# Editing a minibinder against a DUF3144 domain-containing protein

The target was a DUF3144 domain-containing protein from Actinomycetota.

Target sequence: MPDGFLAKTQAEVALDLVTNYLQFAGEAESTRYRDAGAYLDLYAKAYRLILEIADMDKEKPQTGFKP

Starting binder: MEKKRRLKNFLKSLIQILELALSKAKSPEVRKKVKEKYDAYSRILNALENGDDDNDELLEFLKQFKSPEDFDAKFLEFFDFLLDVVKEDKKEKH

The two are predicted to dock like this:
């Protein structure tokens, strides 16, 4: 395990959170998240959360552009 | 012990998210809420690293993760906590 967290992207932080959660939760939870939809939903929630936190000091009340 | 290592890694991820939130939050009330969680998880991580298996906070944390349903509930609580923190901090700056 590297000592430095040099330049992790927000996507990498989200992936780490999901990966470490699923590894800690163990075999019962990993079976459920073999479904691609369930896994993508979990990752999307983690990614959205990290983006919201990173933007806490920015005052942007609007949602921005459409997808 | 493999479960200990996985728990340690999970705690590090949670602490990393809380550290980010703490670096961004401006409201003193919000910073206090985030700091309390950060400190609690940091004490648990330290207990794991020091082999302090009798630590009360570690034991309480582990009790919350006894079944798959507990895992989802606690993970969702963490998300809800941080989303509320984000909203509360932005409103106080409004």
């Amino acid at each position: 395990m590297p000592d430095g967290f040099l330049a992790k992207t927000q996507a990498e932080v989200a992936l780490d959170l999901v990966t470490n959660y699923l590894q800690f939760a163990g075999e019962a939870e990993s079976t459920r998240y073999r479904d691609a939809g369930a896994y993508l939903d979990l990752y999307a929630k983690a990614y959205r959360l990290i983006l919201e936190i990173a933007d806490m000091d920015k005052e942007k009340p609007q949602t921005g552009f459409k997808p | 012990m493999e479960k200990k290592r996985r728990l340690k890694n999970f705690l590090k991820s949670l602490i990393q998210i809380l550290e980010l939130a703490l670096s961004k939050a401006k409201s003193p009330e919000v910073r206090k809420k985030v700091k309390e969680k950060y400190d609690a998880y940091s004490r648990i991580l330290n207990a794991l690293e020091n082999g302090d298996d009798d630590n009360d906070e570690l034991l309480e944390f582990l009790k919350q993760f006894k079944s798959p349903e507990d895992f989802d509930a606690k993970f969702l609580e963490f998300f809800d906590f941080l989303l509320d923190v984000v909203k509360e901090d932005k409103k106080e700056k409004h």

All structures and effects on binding described here were computational predictions, not measurements.

## Helix 4 and the face around target Phe24

The first mutant, Phe79Leu, left predicted binding unchanged, so the starting design remained the parent. In binder helix 4, Phe79 had packed against target Lys45, Ala46 and Leu49. Leucine lost Ala46, but binder Leu76 picked up Lys45, which may have compensated.

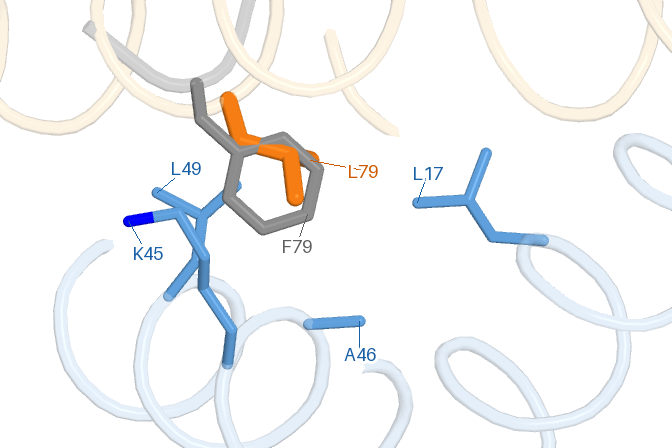
Phe79Leu near target Lys45, Ala46 and Leu49, with the old side chain gray, the new one orange and target residues blue. Only one of the repeated predictions is pictured each time, with dashes for its possible hydrogen bonds; the text goes by what most predictions agree on, which may be fewer bonds.

Lys26Arg/Asp72Arg gained predicted strength and became the parent. Loop residue 26 touched target Asp57 either way. In helix 4, Asp72 had formed a salt bridge with target Arg32 but sat near the like-charged Glu29. Arginine reversed this, pairing with Glu29 while lying against Arg32, and gave up a hydrogen bond to target Tyr21. Pairing with Glu29 may have been the better arrangement, though the edits were not separated.

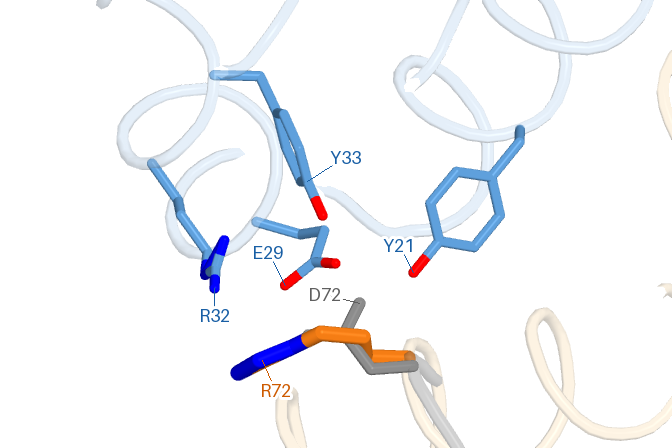
Asp72Arg with target Tyr21, Glu29, Arg32 and Tyr33.

The predicted outcome for Lys3Arg was a wash, and it was dropped. Lys3 in helix 1 had no stable target contact, and arginine only grazed target Phe24.

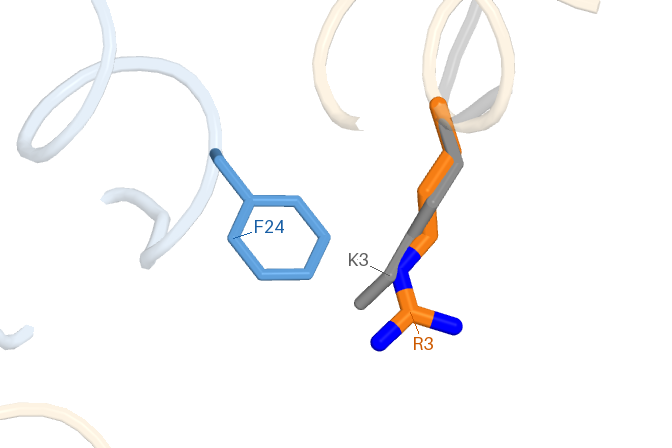
Lys3Arg beside target Phe24.

Phe65Asn/Leu76Phe had the modelled advantage over the parent and replaced it. Asparagine gave up helix 3's contact with target Phe24, while phenylalanine at 76 reached target Leu42, where leucine had made no lasting contact. Binder Arg72 also gained a hydrogen bond to target Tyr33 and lost its backbone bond to Tyr21. The ring's extra reach is a plausible explanation, but neither edit was tested alone.

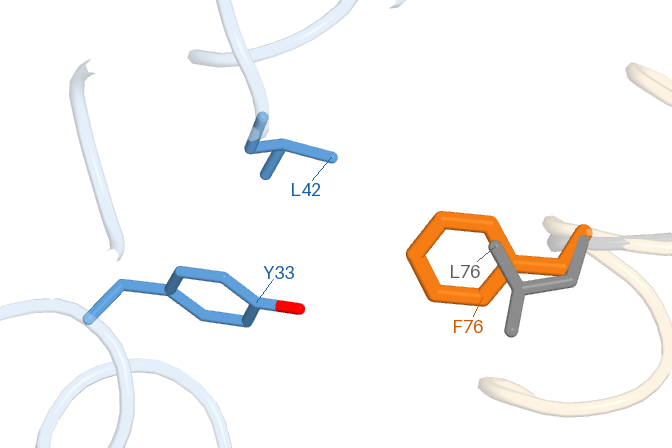
Leu76Phe with target Tyr33 and Leu42.

Arg6Lys/Asp89Ile looked like a worse binder in the model and was discarded. In helix 1, lysine still packed on target Gln23 and Phe24 but lost arginine's hydrogen bond to the Gln23 backbone. Residue 89 in helix 4 touched target Met56 either way. The missing hydrogen bond may have mattered, though either edit could have been responsible.

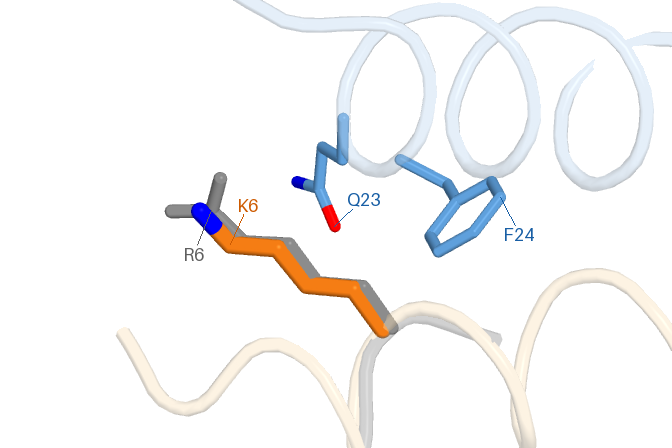
Arg6Lys with target Gln23 and Phe24.

## The charged patch at target Glu29

Arg72Gln was predicted to bind less well than the parent, which stayed. Glutamine hydrogen-bonded to target Glu29, but the salt bridge, the packing on target Arg32 and the bond to Tyr33 disappeared. This single edit suggested that arginine's charge and reach outweighed any repulsion from Arg32.

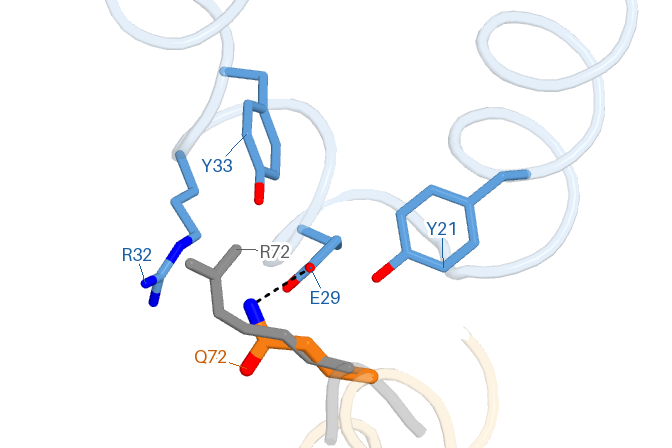
Arg72Gln among target Tyr21, Glu29, Arg32 and Tyr33.

Arg72His/His94Gln weakened computed binding and was also dropped. Histidine, shorter and usually neutral, hydrogen-bonded to target Glu29 and packed on Arg32, but lacked the salt bridge and the Tyr33 bond. Terminal residue 94 had no persistent contact in either form, making position 72 the likelier cause.

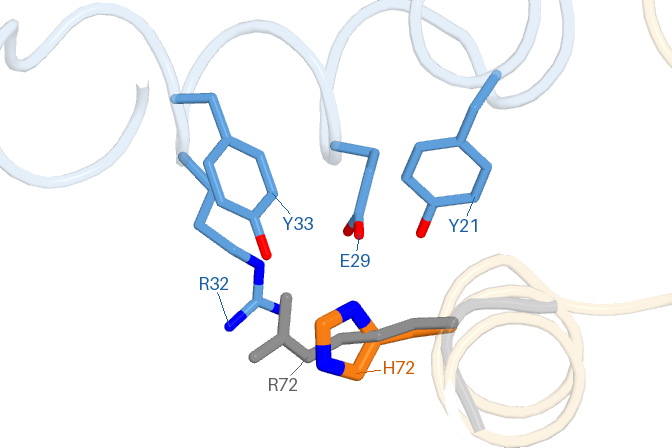
Arg72His among target Tyr21, Glu29, Arg32 and Tyr33.

## Around target Ile53, Met56 and Asp57

Leu20Ile/Leu82Asp lost a great deal of predicted strength and was not kept. Leu20 in helix 1 had packed on target Ile53 and Ala54, and Leu82 in helix 4 on target Leu49 and Ile53. The mutant could not be placed reliably, so its contacts were unknown. Burying a charge against hydrophobic side chains is costly, which makes Asp82 the natural suspect, but isoleucine's different branching could have contributed.

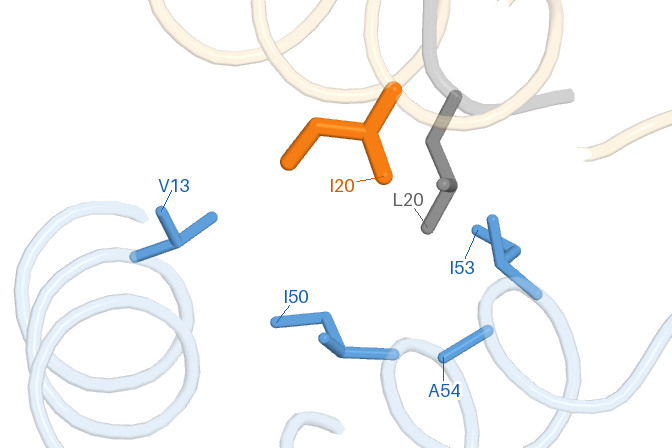
Leu20Ile near target Val13, Ile50, Ile53 and Ala54.

For Val85Ile, the computed result was a wash, leaving the parent in place. Both side chains packed from helix 4 onto target Met56, and the added carbon found no new partner.

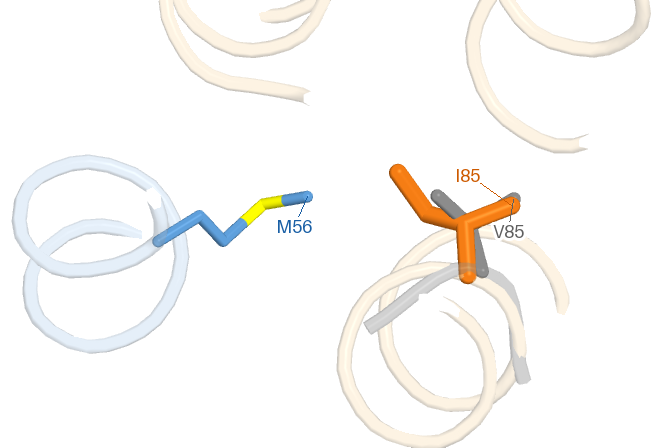
Val85Ile beside target Met56.

Arg26Glu tied with the parent in the predictions and was not adopted. Arginine had touched target Asp57 and formed a salt bridge with target Glu59, whereas glutamate merely brushed Asp57. Tolerance of a charge reversal suggested that this loop's salt bridge contributed little.

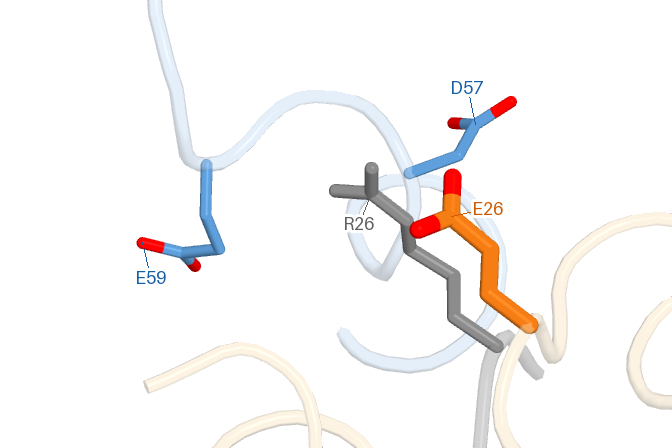
Arg26Glu with target Asp57 and Glu59.

Val86Ile looked neither better nor worse in the model, so valine stayed. This helix 4 position kept target Glu52 and Ile53 while trading Met56 for Leu49, apparently an even hydrophobic exchange.

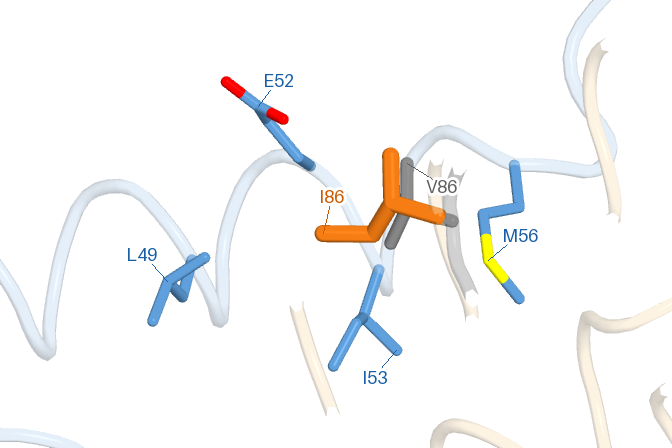
Val86Ile with target Leu49, Glu52, Ile53 and Met56.

## Along helix 1 and back to helix 4

Leu7Phe was expected to bind about as well as the parent and was set aside. Both residues packed on target Phe24. Binder Phe10 regained contact with that ring too, without evident benefit.

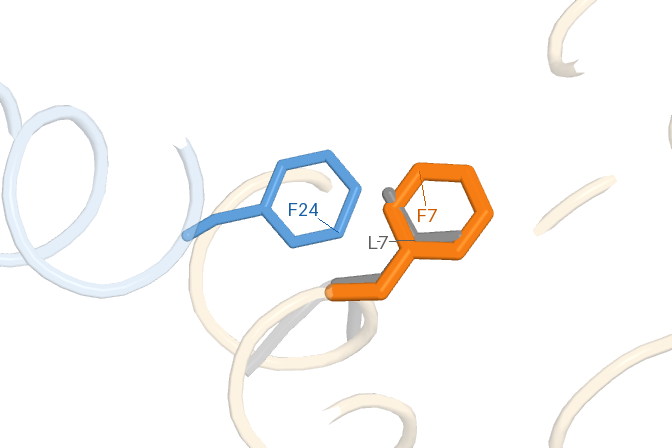
Leu7Phe beside target Phe24.

Lys24Val/Val85Ile weakened predicted binding, so the parent stood. In helix 1, Lys24 had packed on target Ala54, Met56 and Asp57 and formed a salt bridge with Asp57. Valine swapped Ala54 for Ile53 and could not pair charges, while Ile85 only skimmed Met56. Since Val85Ile alone had been neutral, losing the lysine was the likelier cause.

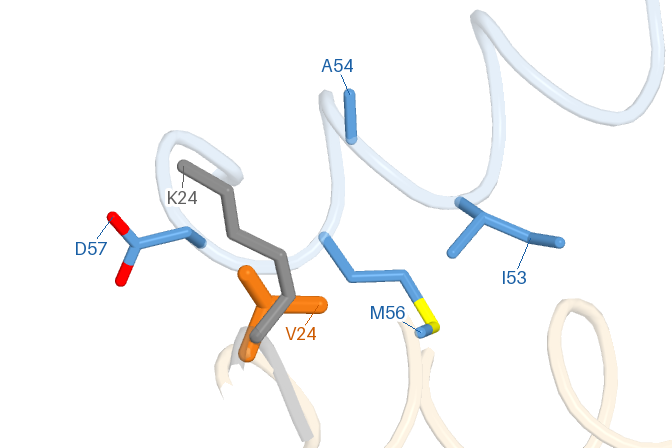
Lys24Val with target Ile53, Ala54, Met56 and Asp57.

Met1Ser gained modelled strength and became the parent. Neither residue made a stable target contact from the N-terminus, and binder Val85 lost its contact with target Met56. The contacts did not explain this gain.

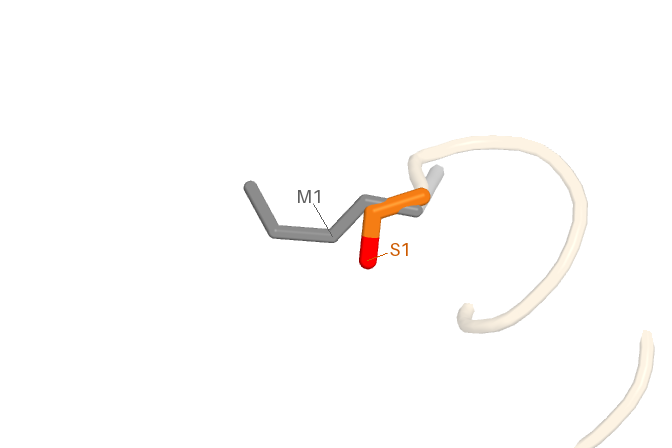
Met1Ser, with no target residue close enough to be drawn.

The predicted outcome for Phe10Ser/Lys93Tyr was a large loss, and it was discarded. Phe10 had packed from helix 1 against target Asn20 and Tyr21, while the small, polar serine made only glancing contact with them and Phe24. Residue 93, at the end of helix 4, had no lasting contact either way, so removing the Phe10 ring probably did the damage.

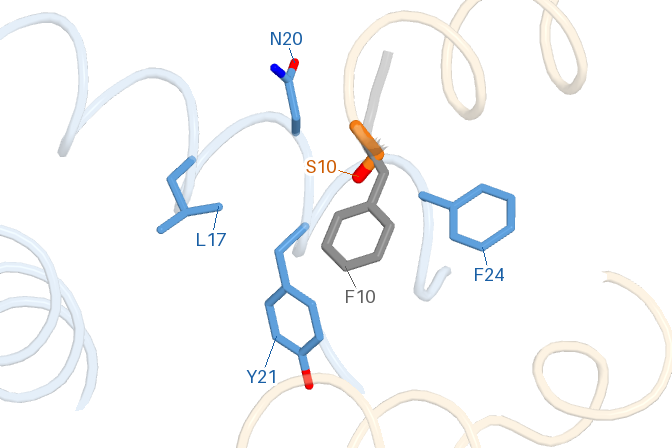
Phe10Ser with target Leu17, Asn20, Tyr21 and Phe24.

For Phe76Leu/Lys93Ser, the predicted advantage went to the parent, which was retained. Phe76 had packed on target Leu42 and Lys45, but leucine reached only Lys45. Residue 93 again made no stable contact. This fitted the earlier gain involving Leu76Phe, although position 76 was never changed alone.

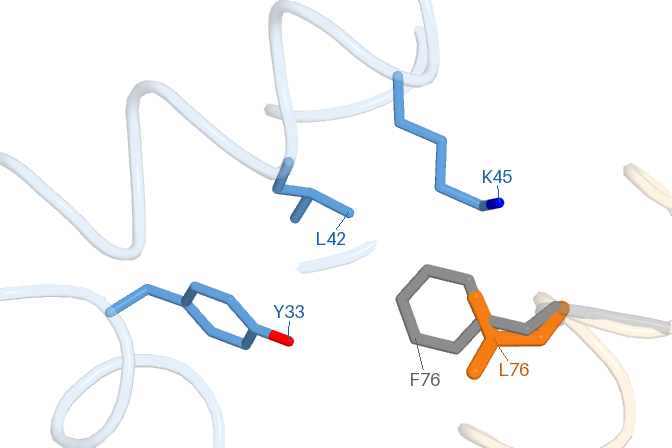
Phe76Leu with target Tyr33, Leu42 and Lys45.

## What the target wants from a binder

The best design carried Met1Ser/Lys26Arg/Phe65Asn/Asp72Arg/Leu76Phe. It had a confidently modelled interface and was predicted to bind far better than the start.

Final binder: SEKKRRLKNFLKSLIQILELALSKARSPEVRKKVKEKYDAYSRILNALENGDDDNDELLEFLKQNKSPEDFRAKFFEFFDFLLDVVKEDKKEKH

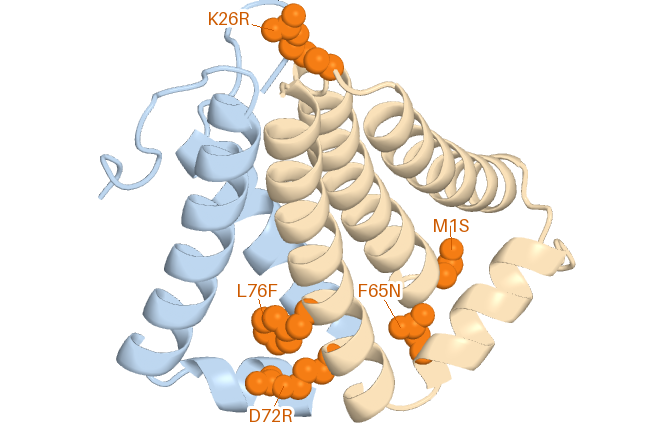
The final complex, with the target pale blue, the binder pale orange and side chains that differ from the start as orange spheres.

The predictions favored hydrophobic packing from binder helices 1 and 4. That meant aromatic rings at 10, against target Asn20 and Tyr21, and at 76, reaching target Leu42, with leucines at 20 and 82 around target Ile53. Binder Phe71 and Phe75 also packed on target Tyr21, but were never varied.

Long, positive side chains were favored beside that surface: arginine at 72 for target Glu29 and Tyr33, lysine at 24 for target Asp57 and, less certainly, arginine at 6 for the target Gln23 backbone. Only the preference at 72 was isolated by a single edit. Binder positions 3, 7, 26, 79, 85 and 86 tolerated the substitutions tried, and serine at 1 was favored for no evident reason.

The predictions argued against shrinking the rings at 10 and 76, neutralizing 24 or 72, and putting a charge against the hydrophobic patch at target Leu49 and Ile53.